Residue replacements in a minibinder against a RimJ/RimL family N-acetyltransferase

The target was a RimJ/RimL family protein N-acetyltransferase from Gammaproteobacteria.

Target sequence: MIETERLLIKPLTKEDGAFILRLLNEPTFIENIADRGVRTQADAIDYIAKGPQASYRQYGIGLWKVELRDSGEAIGLAGLLQRDYLPEPDLGYALLPEFTGKGLAFEANQAVVNWAKAQAYGSLFAICNPTNTASIGLLYRLGFVLDGEVVPPGEAQPINRYYLSLT

Starting binder sequence: QRKLTPKEEEMLKGFTKFKDDLNEAMEDDDTVDPDELEKIFSSFVDAAKKVYGGGDFSFTIDENGNAKMSPALQALYIKYNKIYQNQ

Predicted complex (target, then binder):
Amino acid sequence: MIETERLLIKPLTKEDGAFILRLLNEPTFIENIADRGVRTQADAIDYIAKGPQASYRQYGIGLWKVELRDSGEAIGLAGLLQRDYLPEPDLGYALLPEFTGKGLAFEANQAVVNWAKAQAYGSLFAICNPTNTASIGLLYRLGFVLDGEVVPPGEAQPINRYYLSLT
Amino acid sequence: QRKLTPKEEEMLKGFTKFKDDLNEAMEDDDTVDPDELEKIFSSFVDAAKKVYGGGDFSFTIDENGNAKMSPALQALYIKYNKIYQNQ
Repeated sequence: MIETERLLIKPLTKEDGAFILRLLNEPTFIENIADRGVRTQADAIDYIAKGPQASYRQYGIGLWKVELRDSGEAIGLAGLLQRDYLPEPDLGYALLPEFTGKGLAFEANQAVVNWAKAQAYGSLFAICNPTNTASIGLLYRLGFVLDGEVVPPGEAQPINRYYLSLT
Repeated sequence: QRKLTPKEEEMLKGFTKFKDDLNEAMEDDDTVDPDELEKIFSSFVDAAKKVYGGGDFSFTIDENGNAKMSPALQALYIKYNKIYQNQ
């Protein structure tokens, strides 16, 4: 569990199905990240089990739930994803729209980066569509630099790859 | 952390200002203004040129804020971000 001034960052559980269903169907999530085809509560619980929870078991990392400390309200995801086509994990995040523009994305992602450094990761990547202006600015604040492009497996178009050295 | 040379100390001051300007520009807004990014990156280039001379320190920023730095500038960015993180 990672704590900040305003946030708790912790593993998803199957009790988070309603939150995941909402988040993954937000238009900005679909437009900027992906449509995961999650449409029902059961789909969302399955997503949690086969995605993040499987990643926690295999790698000790994954997408974690971001909650407000004061209320316990789930507001988004932040974490590290180990992909077959990258040599180090990549940083990923998404917040519900009503929690954007408040410095919370930076607070969450800086805490994840600090956690990764404390775990002795040598570097991190981030991948994002070249049109995702909000993520691009955040990545510079975190110290990432544009490192090139990658074509994720099954995708036709390249996306930008950003790099951060931690050591 | 090893002791920094005088040039490295001066460049770290420039890099720290670069980070401060980024943080201020984006503190309460997750969006990026490419024109503002242009100014912030130009200031970083000016600091690099002041410390290391006129080397090949350049960048471009596209309409979405993706910055491509020359190899020399990128090497400084990576070096000083590592130093900055360890302060």

All structures and outcomes described here were predicted rather than measured, and real binding may differ.

The first design, p.Asp29Ser + p.Val45Thr + p.Ala67Ser, altered three binder sites. Loop residue Asp29 had grazed target Gly101, Val45 in helix 2 had no lasting contact, and Ala67 in strand 2 had rested on target Tyr140, hydrogen-bonding to it through its backbone. With these replacements, binding was predicted to be comparable. Ser67 also packed and bonded with Tyr140, suggesting a roughly even exchange. The starting design was retained.

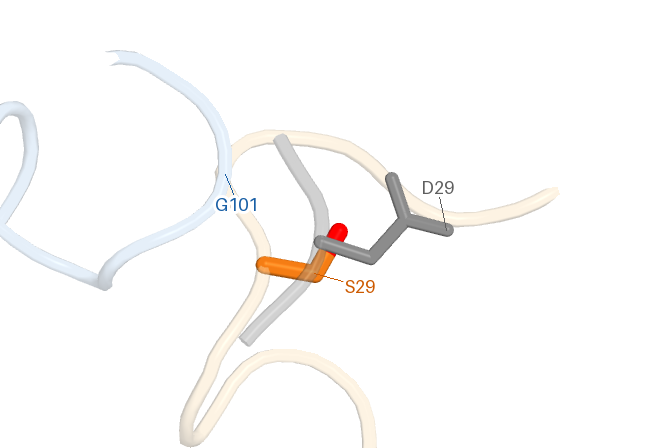
The p.Asp29Ser site near target Gly101, with the old side chain gray, the new one orange and the target blue. Only one of the repeated predictions is pictured each time, with dashes for its possible hydrogen bonds; a bond that most other predictions lack is treated as absent in the text.

In p.Asp29Ser + p.Thr31Asp + p.Met69Glu, the binder's loop residues Asp29 and Thr31 had brushed target Gly101 and Ala134, respectively, and Met69 in strand 2 had lain against target Val145. All told, this variant was modelled to bind more strongly, and it became the best design so far. The binder shifted, with Glu69 hydrogen-bonding to target Tyr140 and packing against target Leu146, while binder Asp30 settled onto target Gly103 and Ala105. A carboxylate suits a tyrosine hydroxyl, but this design alone could not apportion the gain.

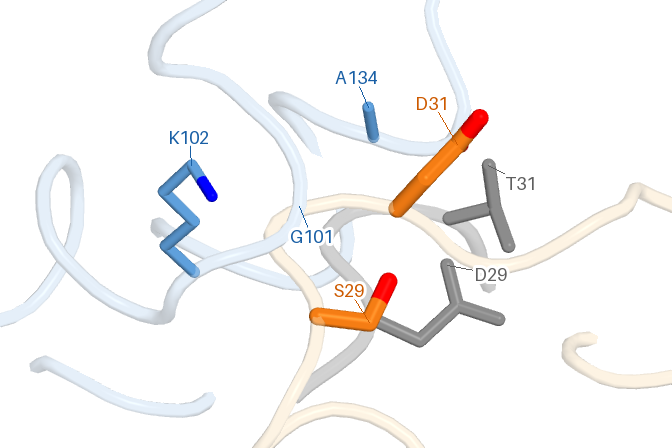
The p.Asp29Ser + p.Thr31Asp sites with target Gly101, Lys102 and Ala134.

Next came p.Phe18Leu + p.Pro34His + p.Ala67Ile. Phe18 in helix 1 had packed against target Tyr140, Pro34 in helix 2 had met target Thr133, and Ala67 now shared a backbone hydrogen bond with target Pro130. The combination was likely a setback and was dropped. Ile67 reached target Ile136 and Tyr140, but Leu18 and His34 made no stable contact, losses that may have outweighed the new packing.

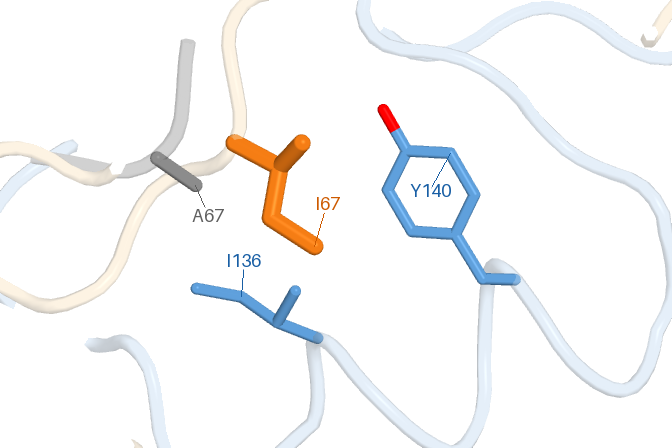
The p.Ala67Ile site with target Ile136 and Tyr140, the old binder superimposed on the new pose.

Before p.Leu22Asn + p.Val32Asn + p.Ala67Tyr, Leu22 in helix 1 lay against target Tyr140 and Arg141, while the backbones of loop residue Val32 and of Ala67 bonded to target Thr133 and Pro130, respectively. With these replacements, the binder was expected to bind far less tightly, and they were discarded. It could not be placed reliably on the target, so lost hydrophobic packing at 22 and crowding at 67 remained conjectures.

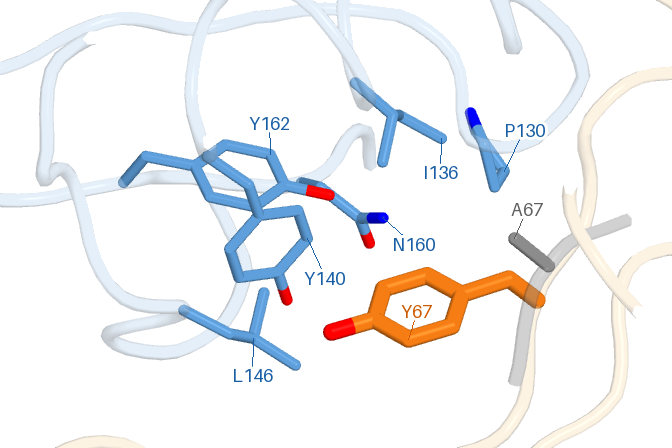
The p.Ala67Tyr site overlaid on the earlier pose, with target Pro130, Ile136, Tyr140, Leu146, Asn160 and Tyr162.

The replacement p.Ile78Val shortened a helix 3 residue that had rested on target Val145. Predicted affinity was reduced, and Ile78 stayed. Val78 still met Val145, but binder Glu69 lost its packing against target Leu146. The extra carbon of isoleucine may have helped seat the binder along this target strand.

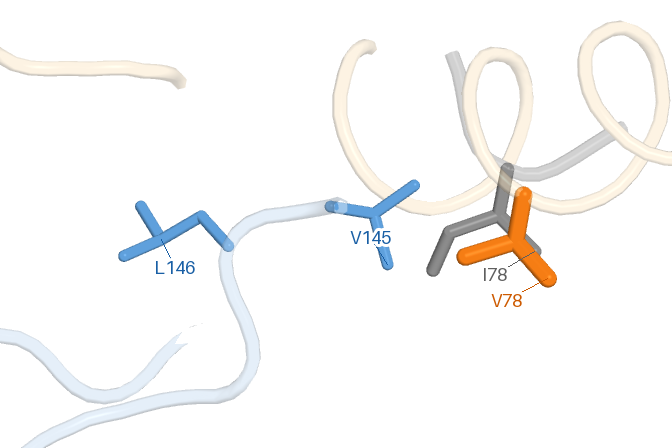
The p.Ile78Val site with target Val145 and Leu146.

The design p.Gly55Lys changed a binder loop residue with no sustained target contact. With lysine there, binding was predicted to be far poorer, and glycine was kept. Lys55 did not engage the target either, yet binder Val32 and Leu37 lost contacts with target Thr133, as did binder Asn66 with target Pro130, while others formed elsewhere. No local contact explained this; glycine possibly allowed a loop shape that lysine disfavored.

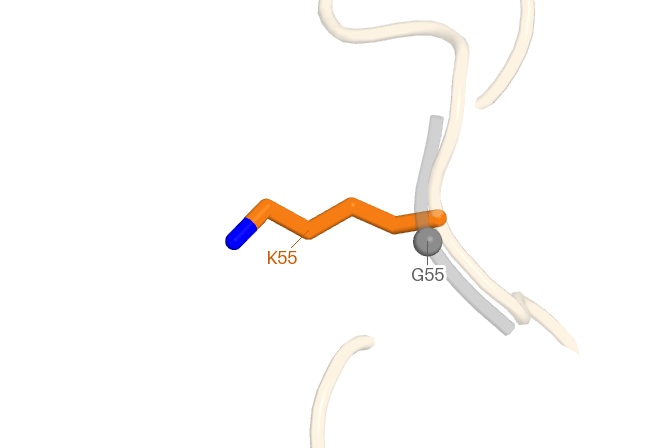
The p.Gly55Lys site, the old binder superimposed on the new pose, with no target residue near enough to draw.

In p.Met26Phe + p.Val32Ile + p.Ala47Val, Met26 in helix 1 had covered target Gly137 and Arg141, its backbone bonding to the latter. Val32 had bonded to target Thr133, and Ala47 in helix 2 had no regular partner. Overall, the variant was modelled to bind far more weakly and was set aside. Phe26 reached target Ala134 and Ile32 added packing on Thr133, but the backbone bond to Arg141 disappeared and binder Asp30 stopped packing against target Gly103 and Ala105. A rigid ring may have fitted the target helix less well than methionine, although it was not tested alone.

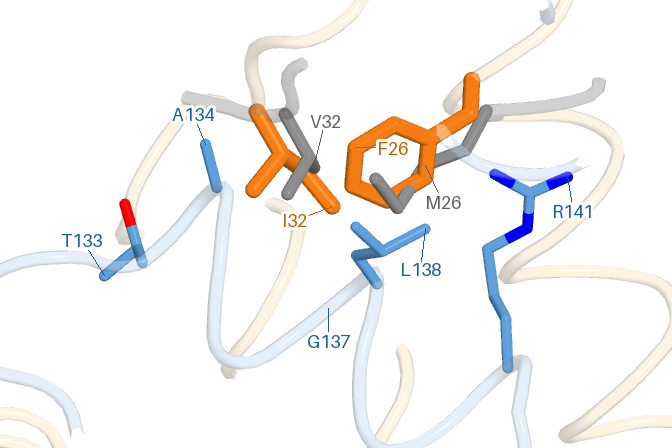
The p.Met26Phe + p.Val32Ile sites with target Thr133, Ala134, Gly137, Leu138 and Arg141.

The reversion p.Glu69Met removed the glutamate that had bonded to target Tyr140 and leaned on target Leu146. It was likely a large setback, and Glu69 was retained. Met69 only skimmed target Tyr140 and Val145, the binder moved, and its Asp30 lost its packing against target Gly103 and Ala105. This single change suggested that Glu69 anchored the pose and had contributed to the earlier gain.

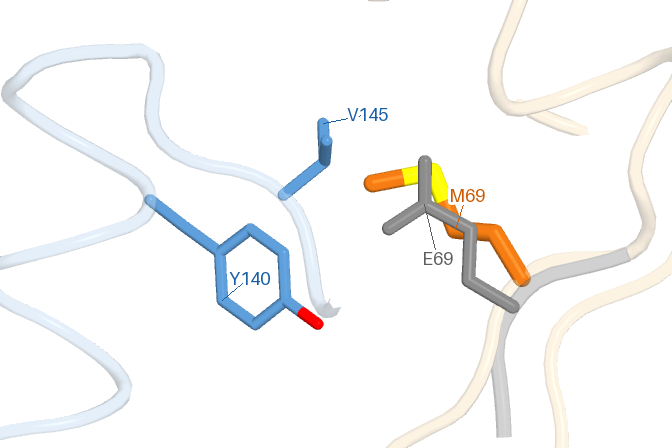
The p.Glu69Met site with target Tyr140 and Val145, the old binder superimposed on the new pose.

The replacement p.Gln74Asn shortened a helix 3 amide that had packed against target Leu146 and hydrogen-bonded to its backbone. With it, the binder was expected to bind more tightly, and this became the best design so far. Asn74 kept the bond but gave up the packing, so the contacts did not explain the gain. A shorter side chain may lose less freedom in forming the same bond.

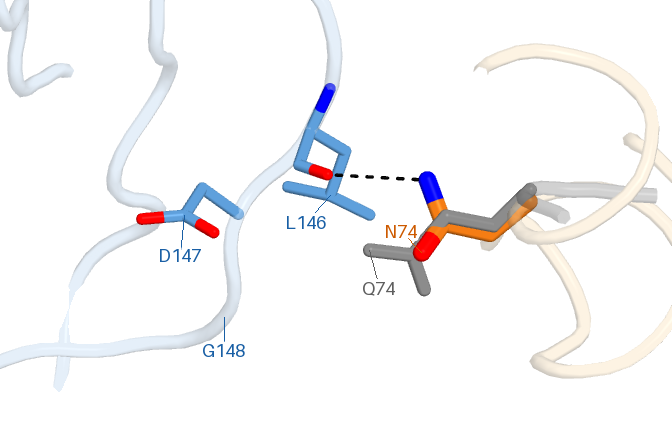
The p.Gln74Asn site with target Leu146, Asp147 and Gly148.

Before p.Lys19Met + p.Asn64Asp + p.Ala67Ser, Lys19 in helix 1 bonded to the backbone of target Tyr140, loop residue Asn64 grazed target Thr131, and Ala67 paired with the backbone of target Pro130. Predicted affinity afterwards was greatly reduced, and the set was dropped. Ser67 added a hydrogen bond to Pro130, whereas Met19 lay against target Arg141 without lysine's bond. Losing that donor or adding a negative charge at 64 could have been costly.

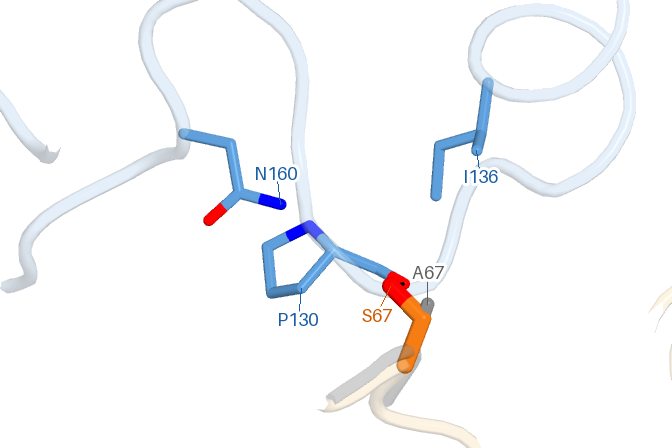
The p.Ala67Ser site with target Pro130, Ile136 and Asn160.

The following design carried p.Ala67Ser alone, again replacing the alanine paired with target Pro130. Binding was predicted to be comparable, and alanine stayed. The serine again added a bond to the Pro130 backbone, perhaps only repaying the cost of removing its hydroxyl from water. The preceding loss therefore probably involved position 19, position 64 or both.

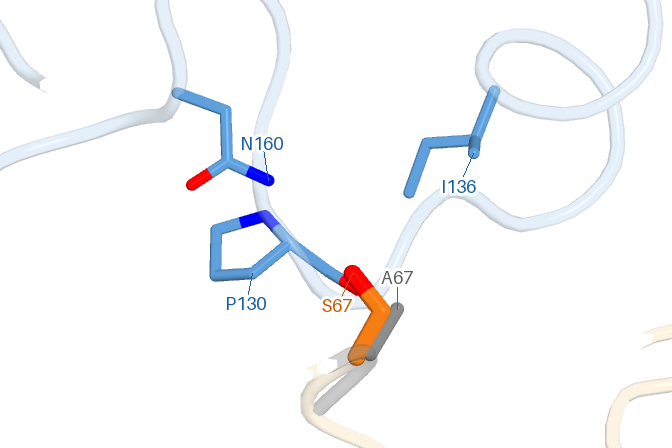
The single replacement p.Ala67Ser with target Pro130, Ile136 and Asn160.

In p.Phe59Arg + p.Glu69Asp + p.Ile78Gly, Phe59 in strand 1 had lightly touched target Tyr140, Glu69 had held target Tyr140 and Leu146, and Ile78 had covered target Val145. All told, the variant was modelled to bind far more weakly and was not kept. Asp69 preserved the glutamate's contacts and Arg59 stayed peripheral, but Gly78 scarcely reached Val145, and binder Asn81 lost its packing there. Uncovering Val145 was a plausible cause, consistent with p.Ile78Val, though the other replacements could have contributed.

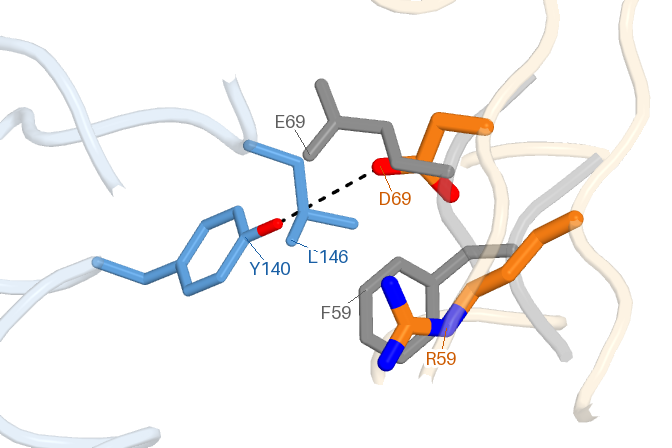
The p.Phe59Arg + p.Glu69Asp sites with target Tyr140 and Leu146, the old binder superimposed on the new pose.

The replacement p.Ile40Val trimmed a helix 2 residue lacking any consistent target contact. It was likely a wash, and Ile40 remained. Val40 also stayed off the interface, and a new salt bridge between binder Asp30 and target Arg141 brought no evident benefit.

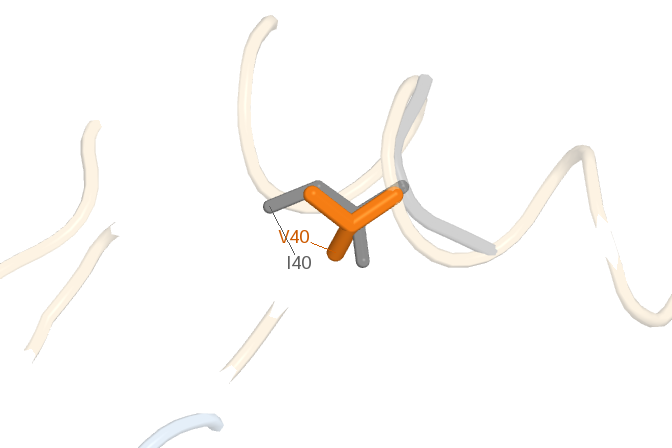
The p.Ile40Val site, with no target residue near enough to draw.

In p.Asn66Val, the original strand 2 residue had rested against target Pro130. With valine, the binder was expected to bind about as tightly, and Asn66 was kept. Val66 made the same contact, suggesting that the amide was dispensable in this pose, although binder Met26 lost its packing against target Leu138.

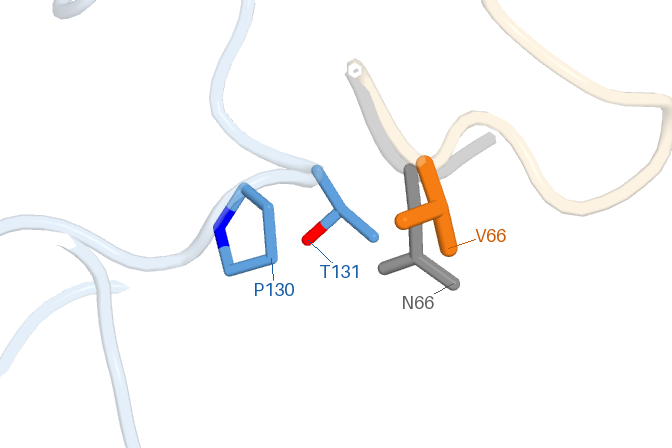
The p.Asn66Val site with target Pro130 and Thr131.

The design p.Gln85Met replaced a helix 3 residue that had hydrogen-bonded to the backbone of target Gly143. Predicted affinity was essentially unchanged, and Gln85 stayed. Met85 packed against Gly143 instead, apparently trading a polar contact for a nonpolar one of similar worth.

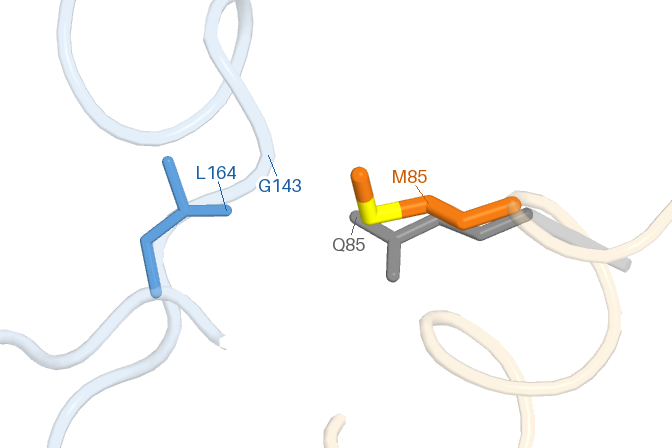
The p.Gln85Met site with target Gly143 and Leu164.

Before p.Phe41Gly + p.Glu69Ala + p.Ile78Val, Phe41 in helix 2 packed against target Tyr140, Glu69 engaged target Tyr140 and Leu146, and Ile78 met target Val145. With these replacements, binding was predicted to be far poorer, and they were discarded. Val78 still reached Val145, but neither Gly41 nor Ala69 held the target. Stripping both aromatic packing and the glutamate's bond from Tyr140 probably contributed, and glycine may have loosened helix 2.

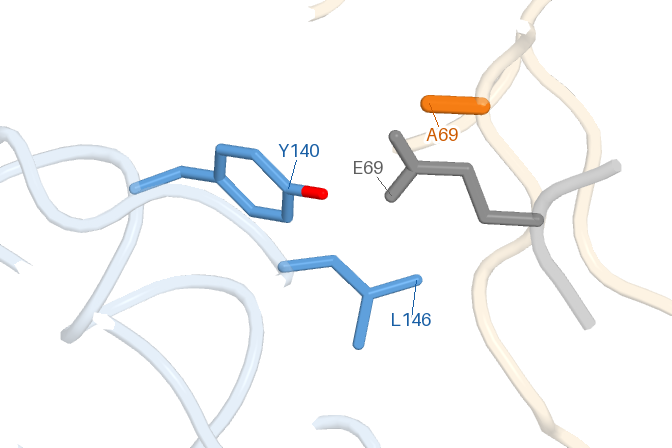
The p.Glu69Ala site with target Tyr140 and Leu146.

The best design overall carried p.Asp29Ser + p.Thr31Asp + p.Met69Glu + p.Gln74Asn. It was predicted to bind far better than the starting design, with a confidently modelled interface.

Final binder sequence: QRKLTPKEEEMLKGFTKFKDDLNEAMEDSDDVDPDELEKIFSSFVDAAKKVYGGGDFSFTIDENGNAKESPALNALYIKYNKIYQNQ

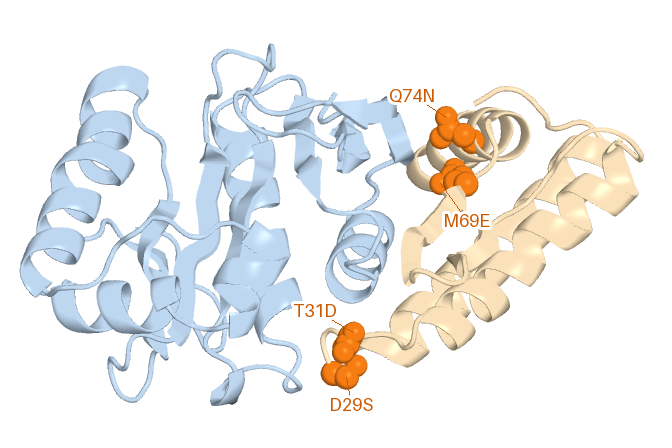
The final complex, with the target pale blue, the binder pale orange and side chains that differ from the start as orange spheres.

The predictions favored a binder that surrounded target Tyr140 with hydrophobic side chains (Phe18, Leu22, Phe41 and Tyr77) and offered it a hydrogen bond from Glu69. Along the same target helix, the binder presented flexible Met26 to Gly137, Leu138 and Arg141, with polar Lys19 and Asn23 bonding nearby, while its Asp30 bonded to the backbones of target Gly103 and Ala105. The target strand was best served by a full-sized isoleucine at binder position 78 against Val145 and a short amide at 74 for the Leu146 backbone. Valine at 40 or 66, serine at 67 and methionine at 85 were tolerated without gain. The predictions disfavored methionine at 69, valine at 78 and lysine at 55 and, on evidence from combined replacements only, bulky residues at 26 or 67 and removal of the side chains around target Tyr140.